An antibody that approaches this site on the alkaline proteinase inhibitor of Yersinia ruckeri meets exposed backbone, nonpolar side chains and charged groups in close succession. The chemical problem is to cover the nonpolar surface while giving a partner to each polar group that loses its water. The structures and binding outcomes below are all computed predictions, and none has been measured.

Target: SSLVLPKVGDLSGQWQLQLNVSGAKICDIELKNTPITPDLIWHASGDTDCLSQLLGSAPQGWRPTPDGIMLTDETGSAVAFFERAQNGYENTLPDDAGVIVLRRVQE

Starting antibody Fv: VH: QVQLVQSGAEVKKPGASVKVSCKAFGYTFTKYNIHWVRQAPGQGLEWVGWINPNNGFTNYAQKFQGRVTMTRDTSISTAYMELSRLRSDDTAVYYCARNGSDFDALGIWGQGTMVTVSS VL: DIQMTQSPSSVSASVGDRVTIACRASESVEKYLNWYQQRPGKAPQLLIYAADNLQSGVPSRFSGSGSGTDFTLTINSLQPEDFATYYCQQDFSSRLTFGGGTKLEIK

In silico complex, binder last:
């Protein structure tokens, strides 16, 4: 884990989600620094259809954790957790079904 | 009226597996995560993991990685926790709990399921 | 994992007393700290979430305070039904951890 907790402002911005298989769709998502619940949950938005197919539902919120990024619904219930990894954040699926990678859009 | 009702007590031998069920009532099952927490006799609470019933995603405590599997059946609003390769120190009451509106604060708890592992 | 340390492990008190219970995290959990009450033979019940928010239905004699690494649960004017074990729990990390518990006994 990091010695420094990432702040909301450090993680906010444009991101992409993709399952790590050849030809997988890239889903755009924005992690906003505007709160849903002050100091707890921040707004997220993006390609609703793509995100719903990939994650079961389109996240409406997010928050940083010491070990990664939690994508949530509007009430703070976890949709998916992405653990800090070498080249972004990862949700490792069970039974070798793959890894969903959350990456910042460069520039 | 919101309620989690768990399956009955289990007695197992070391090396066996146990599968505990947790049936949800009074709310939309897929809207909230289900956590599993255990408590050995006379001991404190220990988090085992959670499952998102909508998508089936899980997150497990490191101690249980490789031995625990959490699943659900949305058609009957039921979550399951299976713990394999049981040993005597897995003897505990296993609770399911639903998170509330604030992350993983556990506002609704099942009644608990005693699992006894003995030679 | 973030370790949670409660003190004292037990406390004896009389009805009407003011009791404080401490919880310390091994690293900052900001305000992501919850308190639970567990009566003998019963499931835990949530008292306080996000460090200082009283759960619906919980008597106002209970209060929480703190942020970062140091947290306190306070019971003002202890009642007979308050003799139980109390647990803190952080939900800042993706992997939740509980404190070891504080048993509150009648003097």
């Amino acid at each position: 884990s990091s010695l420094v907790l990432p702040k909301v402002g450090d993680l906010s911005g444009q991101w992409q989600l993709q399952l790590n298989v050849s030809g997988a769709k890239i889903c755009d998502i924005e992690l906003k620094n505007t709160p849903i619940t002050p100091d707890l949950i921040w707004h997220a938005s993006g390609d609703t259809d793509c995100l719903s197919q990939l994650l079961g539902s389109a996240p409406q919120g997010w928050r940083p954790t010491p070990d990664g990024i939690m994508l949530t619904d509007e009430t703070g219930s976890a949709v998916a957790f992405f653990e800090r990894a070498q080249n972004g954040y990862e949700n490792t699926l069970p039974d070798d079904a793959g890894v969903i990678v959350l990456r910042r859009v460069q520039e | 009226q919101v309620q989690l009702v768990q399956s009955g007590a289990e007695v197992k031998k070391p090396g066996a597996s146990v599968k505990v069920s947790c049936k949800a009532f009074g709310y939309t099952f897929t809207k909230y995560n289900i956590h599993w927490v255990r408590q050995a006799p006379g001991q404190g609470l220990e988090w085992v993991g959670w499952i998102n019933p909508n998508n089936g995603f899980t997150n497990y405590a490191q101690k249980f990685q490789g031995r625990v599997t959490m699943t659900r059946d949305t058609s009957i609003s039921t979550a399951y926790m299976e713990l394999s390769r049981l040993r005597s120190d897995d003897t505990a009451v296993y609770y399911c709990a639903r998170n509330g509106s604030d992350f993983d604060a556990l506002g609704i708890w099942g009644q608990g399921t005693m699992v006894t592992v003995s030679s | 994992d973030i370790q949670m340390t409660q003190s004292p492990s037990s406390v004896s008190a009389s009805v009407g007393d003011r009791v404080t219970i401490a919880c310390r995290a091994s690293e900052s959990v900001e305000k992501y700290l919850n308190w639970y009450q567990q009566r003998p033979g019963k499931a835990p019940q949530l008292l306080i979430y996000a460090a200082d928010n009283l759960q619906s239905g919980v008597p106002s004699r209970f209060s929480g305070s703190g942020s970062g690494t140091d947290f306190t649960l306070t019971i003002n004017s202890l009642q007979p039904e308050d003799f139980a074990t109390y647990y803190c729990q952080q939900d800042f990390s993706s992997r939740l951890t509980f404190g070891g518990g504080t048993k509150l006994e009648i003097k």

The prefixes H: and L: mark the antibody's heavy and light chains, each numbered sequentially, and unprefixed residues belong to the target. Every candidate is made from and compared with the current lead, initially the starting Fv.

The first candidate, H:N55S, alters an asparagine in the CDR-H2 loop that hydrogen-bonds to the backbone of Leu55 and Val79. The variant's predicted affinity for the target decreases. Serine makes neither bond and only grazes the surface, probably because it is too small to fill this spot.

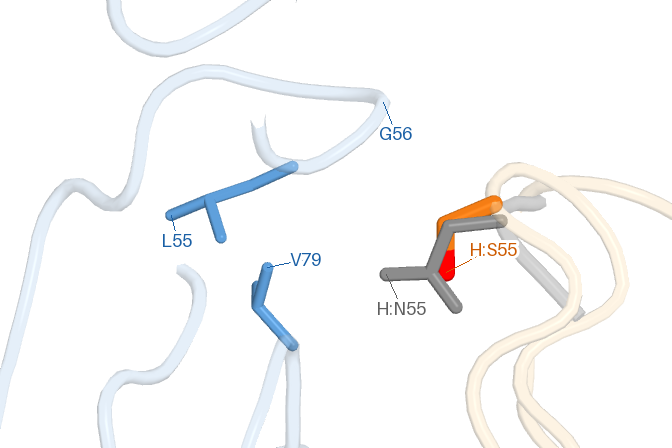
H:N55S is shown with the old side chain in gray, the new one in orange, and target residues Leu55, Gly56 and Val79 in blue. In every panel, a dashed line is a polar contact in that particular model; the text counts only contacts that most of the models share.

In CDR-L3, L:D91L replaces an aspartate whose backbone hydrogen-bonds to Arg63. With this mutation, the binder is predicted to hold the target more firmly, and the candidate becomes the current lead. The backbone bond persists, and L:Ser93 now rests against Pro66. Leucine may support the loop better, or avoid the cost of burying a carboxylate that forms no salt bridge with the target.

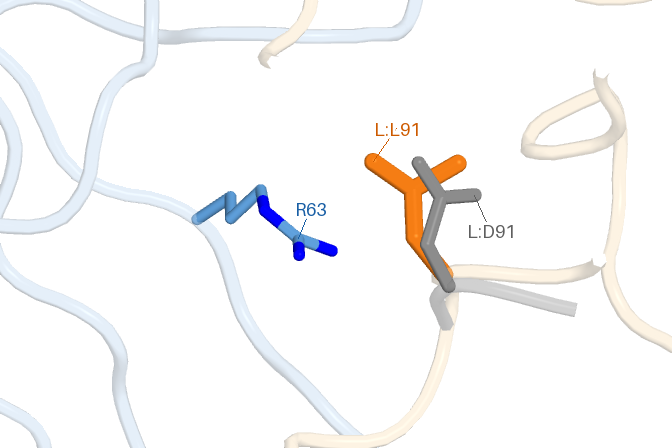
L:D91L is shown beside the target's Arg63.

H:F57V shrinks a CDR-H2 residue whose ring lies against Leu55, Ala80 and Leu93. For this mutation, computed binding is much lower. Valine reaches Asn91 and Leu93 but leaves Leu55 and Ala80, and H:Trp50 loses its contact with Ala78. A small side chain apparently cannot span this largely nonpolar patch.

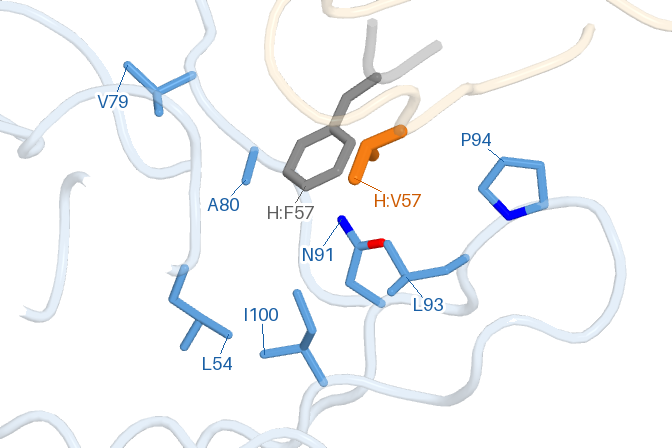
H:F57V appears among target residues including Ala80, Asn91, Leu93 and Ile100.

L:S93N enlarges the CDR-L3 serine that touches Pro66. All told, the variant is expected to bind more weakly. Asparagine keeps that contact and L:Arg95 gains a salt bridge to Asp67, but the backbone bonds from L:Phe92 to Arg63 and from H:Phe103 to Thr75 disappear. The larger residue may shift how the loop sits.

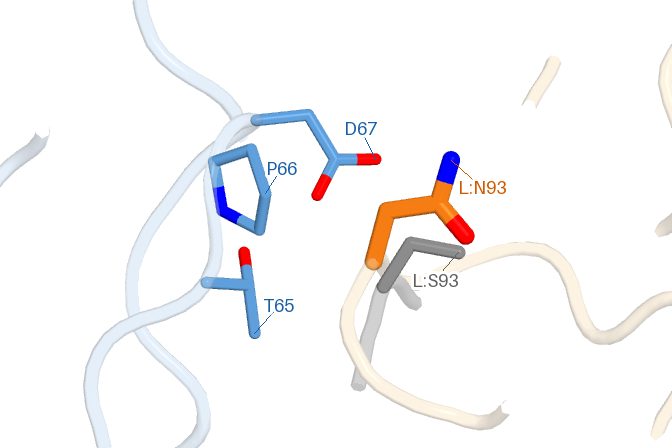
L:S93N is drawn with the target's Thr65, Pro66 and Asp67.

H:N54Y replaces a CDR-H2 asparagine that hydrogen-bonds to the backbone of Gly56. The variant's modelled affinity decreases. Tyrosine lies against Gly56 and Ser57 without making the bond, and L:Tyr32 and H:Phe103 also lose bonds to the target backbone. The bulky ring probably disturbs the fit beyond its own position.

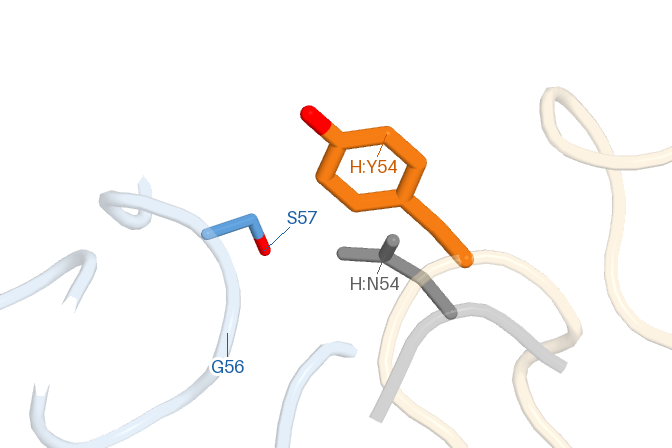
H:N54Y is shown next to the target's Gly56 and Ser57.

The next candidate combines H:S101E + L:E30Y + L:L96Y. H:Ser101 in CDR-H3 only brushes Thr75, while L:Glu30 in CDR-L1 and L:Leu96 in CDR-L3 have no lasting contact with the target. With these mutations, the binder is predicted to hold the target more firmly, and all three pass into the current lead. L:Tyr30 now covers Leu3, Val4 and Leu5, whereas H:Glu101 merely skims Thr75 and L:Tyr96 skims Arg63 and Met70. H:Phe57 also extends to Asn91 and Ile100. Added nonpolar contact is a plausible cause, but no single mutation can be credited.

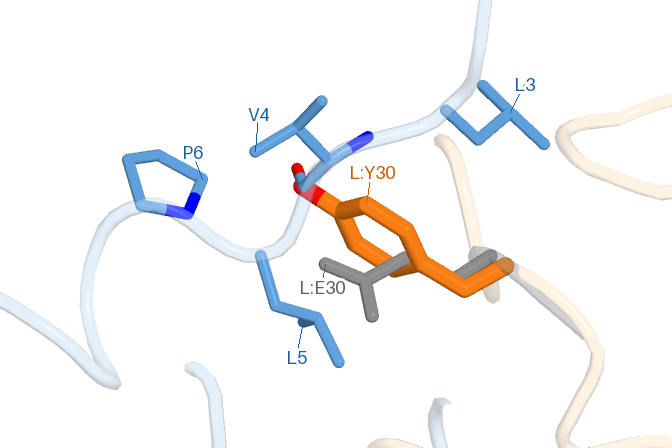
L:E30Y is shown with target residues Leu3, Val4, Leu5 and Pro6.

L:F92I changes a CDR-L3 residue that packs against Leu5 and Pro66 and bonds through its backbone to Arg63. For this mutation, predicted binding is lower. Isoleucine retains both packing partners but loses the hydrogen bond, and L:Ser93 leaves Pro66. Branching at the beta carbon, close to the main chain, may distort the loop.

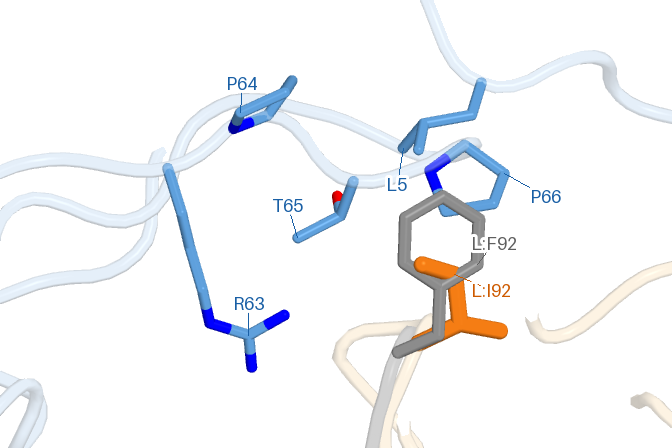
L:F92I appears with the target's Leu5 and Arg63 through Pro66.

H:N33T + H:F57L + H:D104Y alters all three heavy-chain loops. H:Asn33 bonds to the backbone of Ala78, H:Phe57 covers the patch around Leu93, and H:Asp104 lightly touches Gly76 through Ala78. All told, the variant is predicted to bind far more weakly. Threonine loses the bond and leucine keeps only Ala80 and Asn91, although tyrosine gains a hydrogen bond to Arg63. The reduced coverage recalls H:F57V, but any of the three mutations could contribute.

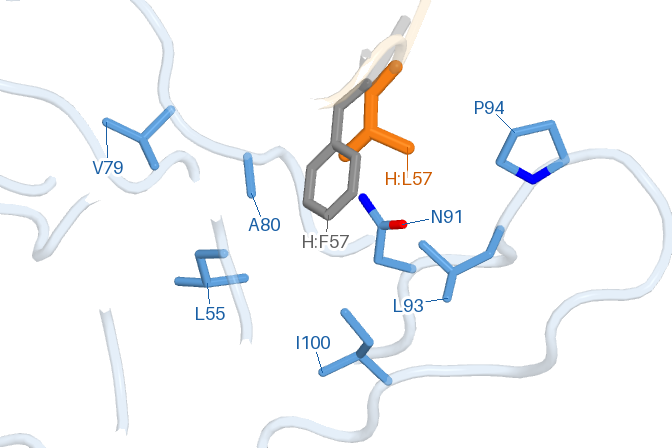
H:F57L is drawn among target residues including Leu55, Ala80, Asn91 and Leu93.

H:E101R reverses the charge of a residue that scarcely reaches Thr75. The variant's computed affinity is roughly maintained, and the current lead stays. Arginine settles against Thr75 to no evident benefit, which suggests that charge matters little at this position.

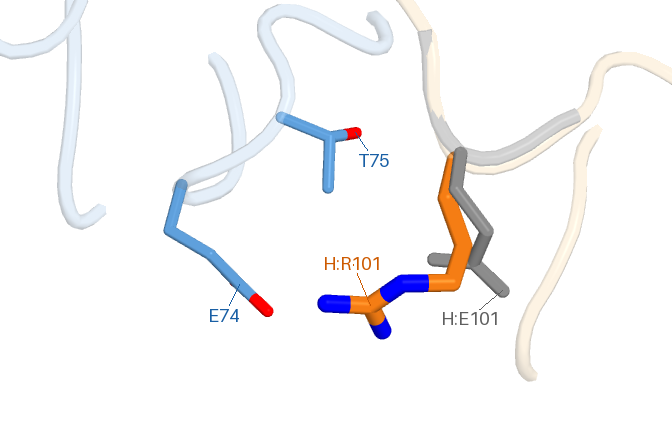
H:E101R is shown near the target's Glu74 and Thr75.

L:L91T returns to the leucine whose backbone bonds to Arg63. With threonine there, the binder is expected to hold the target less firmly. The bond survives, but L:Tyr30 and L:Tyr32 both lose Leu5. Since aspartate, leucine and threonine all make the same bond, leucine's advantage is probably indirect, with its nonpolar bulk positioning neighboring residues.

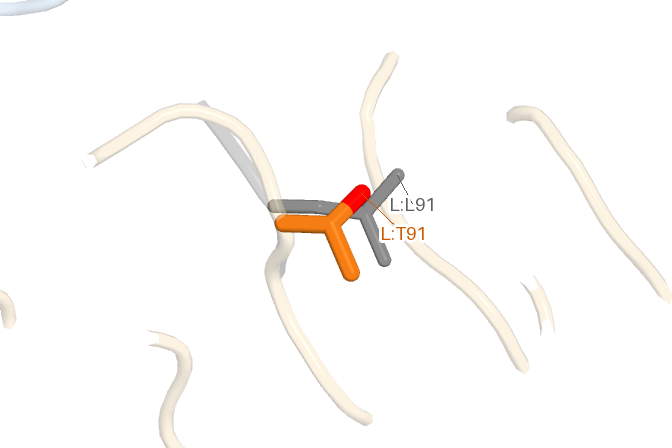
L:L91T is shown with no target residue close enough to draw.

H:F103Y adds a hydroxyl to a CDR-H3 residue that contacts Leu40, Ile41 and Arg63 and shares a backbone hydrogen bond with Thr75. For this mutation, modelled binding is lower. Tyrosine gains a bond to Thr37 but gives up Arg63, and L:Tyr32 loses Leu5. The new bond may not repay the lost packing and the cost of stripping water from the hydroxyl.

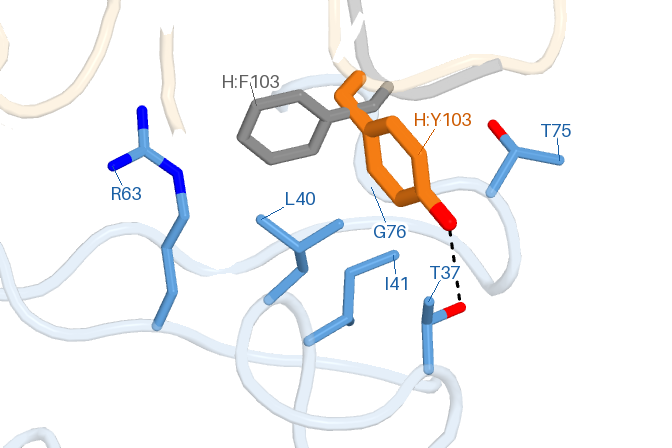
H:F103Y appears with target residues including Thr37, Leu40, Ile41 and Arg63.

H:G100I + H:E101P + L:Y30E changes two CDR-H3 residues in glancing contact near Thr75, along with the tyrosine that covers Leu3 through Leu5. All told, the variant is predicted to bind about as well, and the current lead is kept. H:Ile100 makes no persistent contact, H:Pro101 only brushes Thr75, and L:Glu30 gives up the tyrosine's packing. Either that packing is dispensable or other changes offset its loss, such as a new contact between H:Asn59 and Phe81.

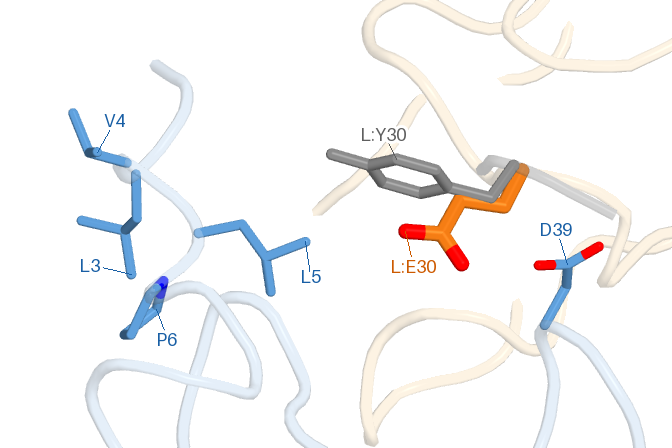
L:Y30E is drawn with the target's Leu3 through Pro6 and Asp39.

H:N55V removes the amide that bonds to the backbone of Leu55 and Val79. The variant's predicted affinity is essentially maintained, leaving the current lead in place. Valine presses against Leu55, so nonpolar contact may substitute for the hydrogen bonds. Serine, by comparison, supplies neither.

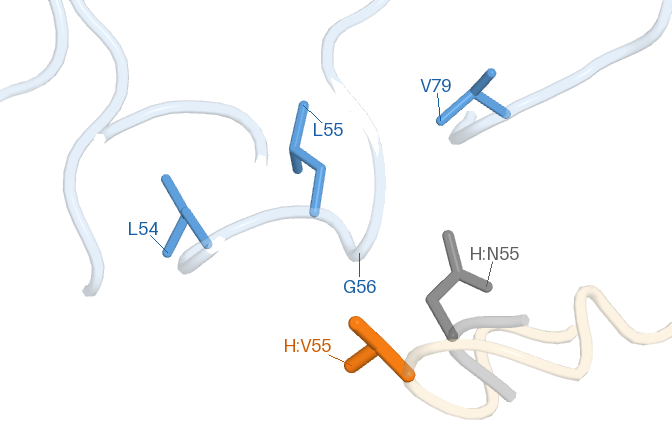
H:N55V is shown with target residues Leu54, Leu55, Gly56 and Val79.

H:F57W + L:Y32F + L:Y96F exchanges three aromatic residues. H:Phe57 covers its nonpolar patch, L:Tyr32 contacts Leu5, Leu40 and Arg63 and bonds to the Leu40 backbone, and L:Tyr96 skims Arg63 and Met70. With these mutations, the modelled binder holds the target far less firmly. Tryptophan adds contact with Phe82 and a bond to the Leu55 backbone, but H:Asn52 and H:Asn54 lose backbone partners. L:Phe32 loses its hydrogen bond and Leu5, while L:Phe96 remains marginal. Crowding in CDR-H2 and the missing L:Tyr32 hydroxyl are both possible causes, which this candidate cannot separate.

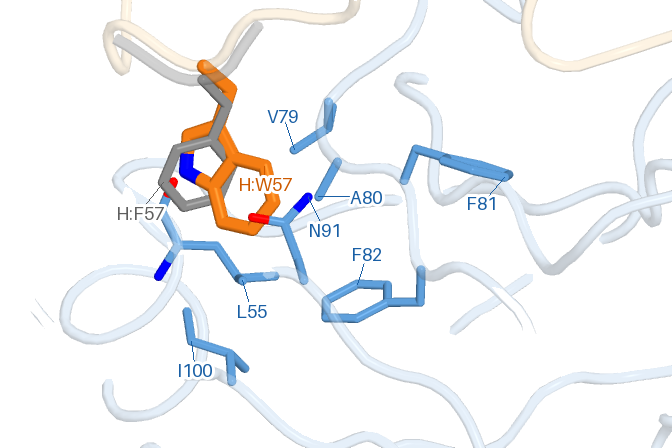
H:F57W appears among target residues including Leu55, Ala80, Phe82 and Ile100.

L:Y96E puts a carboxylate in place of the ring that skims Arg63 and Met70. For this mutation, predicted binding is higher, and the candidate becomes the current lead. Glutamate has no stable target contact, but H:Asp104 takes over the Thr75 backbone bond from H:Phe103 and settles against Gly76 and Ser77. This rearrangement, or longer-range attraction to Arg63, may account for a gain that the glutamate's own contacts do not explain.

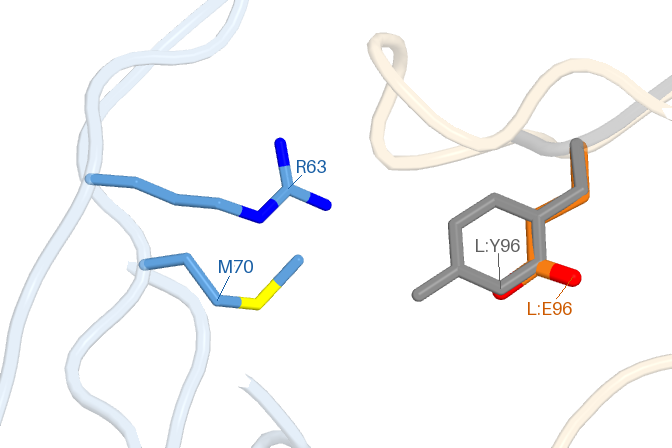
L:Y96E is shown with the target's Arg63 and Met70.

L:F92L replaces the phenylalanine that now contacts Leu5, Thr65 and Pro66 and bonds through its backbone to Arg63. All told, the variant is expected to bind much as before, so the current lead stands. Leucine keeps Leu5, Pro66 and, unlike isoleucine, the hydrogen bond. An aromatic ring therefore seems unnecessary if the backbone stays in position.

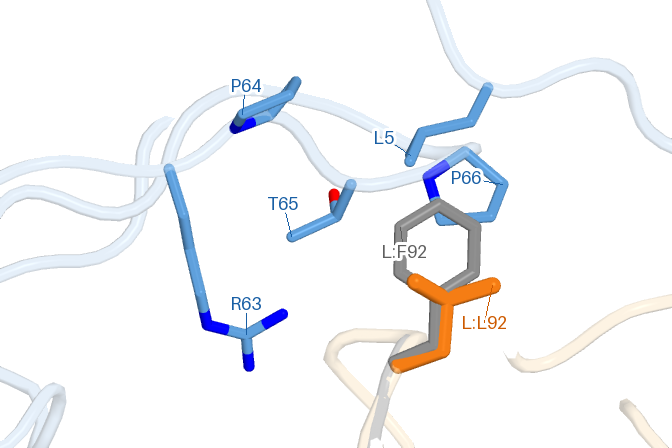
L:F92L is drawn beside the target's Leu5 and Arg63 through Pro66.

H:L106M alters a CDR-H3 residue with no sustained target contact. The variant's computed affinity is about the same, and the current lead is retained. Methionine also stays clear of the target, consistent with a conservative change outside the interface.

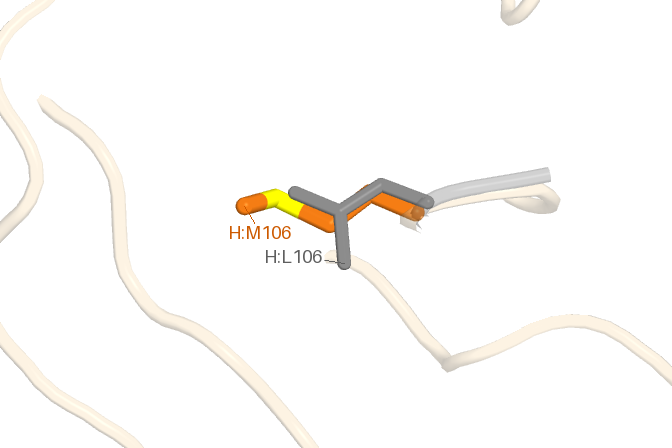
H:L106M is shown without target residues, since none lies close enough.

H:N54T revisits the asparagine that bonds to the Gly56 backbone. With threonine, the binder is predicted to hold the target about as firmly, and the current lead is unchanged. Packing against Gly56 replaces the bond, and H:Lys31 gains a salt bridge to Glu74. The bond thus appears replaceable, which points to size as the likelier problem with tyrosine.

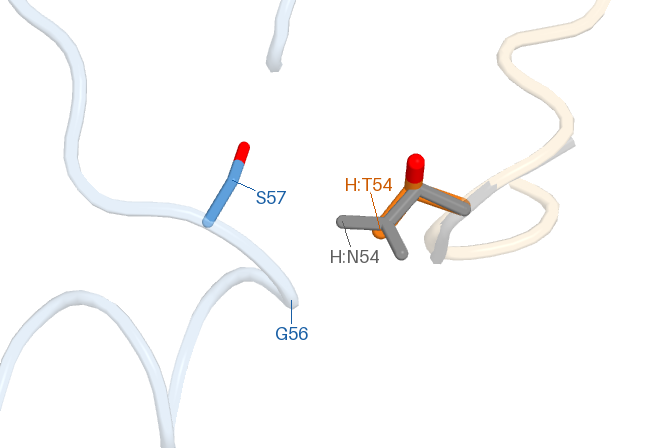
H:N54T appears next to the target's Gly56 and Ser57.

H:D102Y replaces a CDR-H3 aspartate that only grazes Thr75. For this mutation, predicted binding is lower. Tyrosine is equally peripheral, but H:Asp104 loses its hold on Thr75, Gly76 and Ser77. The aspartate may help to shape the loop for its neighbor.

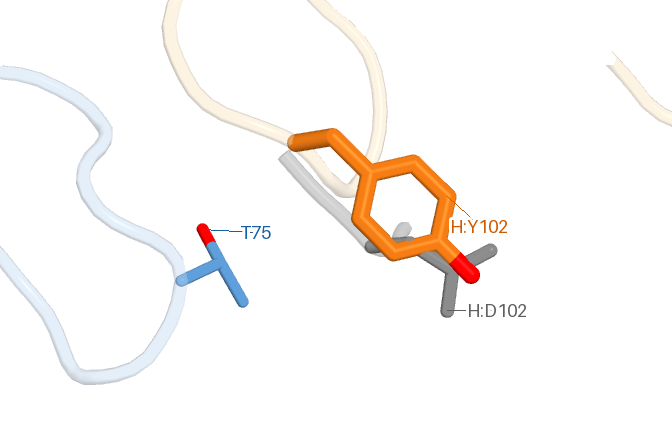
H:D102Y is shown near the target's Thr75.

The best design overall is the lead established by L:Y96E. Relative to the starting Fv it carries H:S101E + L:E30Y + L:D91L + L:L96E, and it is predicted to bind far more strongly, with a confidently modelled interface.

Final antibody Fv: VH: QVQLVQSGAEVKKPGASVKVSCKAFGYTFTKYNIHWVRQAPGQGLEWVGWINPNNGFTNYAQKFQGRVTMTRDTSISTAYMELSRLRSDDTAVYYCARNGEDFDALGIWGQGTMVTVSS VL: DIQMTQSPSSVSASVGDRVTIACRASESVYKYLNWYQQRPGKAPQLLIYAADNLQSGVPSRFSGSGSGTDFTLTINSLQPEDFATYYCQQLFSSRETFGGGTKLEIK

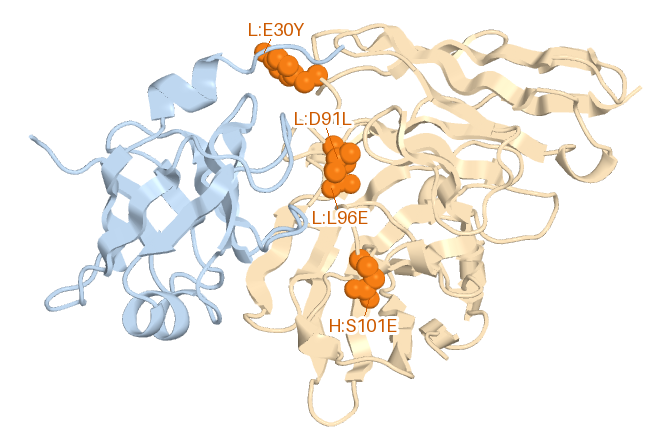
The final complex shows the target in pale blue and the binder in pale orange, with side chains that differ from the start as orange spheres.

For this target, the predictions favor large nonpolar side chains flanked by small polar ones. H:Phe57 covers Leu55, Ala80 and Leu93, H:Phe103 and L:Tyr32 meet Leu40, and phenylalanine or leucine at L:92 spans Leu5 and Pro66. Around them, asparagines at H:33, H:52, H:54 and H:55 bond to exposed target backbone, although threonine at H:54 or valine at H:55 serves about as well. H:Asn99 and L:Ser94 bond to Ser77 and Asp67, respectively, and H:Asp104 lies along Thr75 through Ser77. L:Tyr30 covers the target's N-terminal segment but may not be essential.

The predictions also favor residues that seem to act indirectly, namely leucine at L:91, glutamate at L:96 and aspartate at H:102, while H:101 and H:106 allow some freedom. They disfavor a small side chain at H:57, serine at H:55, tyrosine at H:54, H:102 or H:103, and CDR-L3 mutations such as L:F92I and L:S93N that cost the backbone bond from L:92 to Arg63.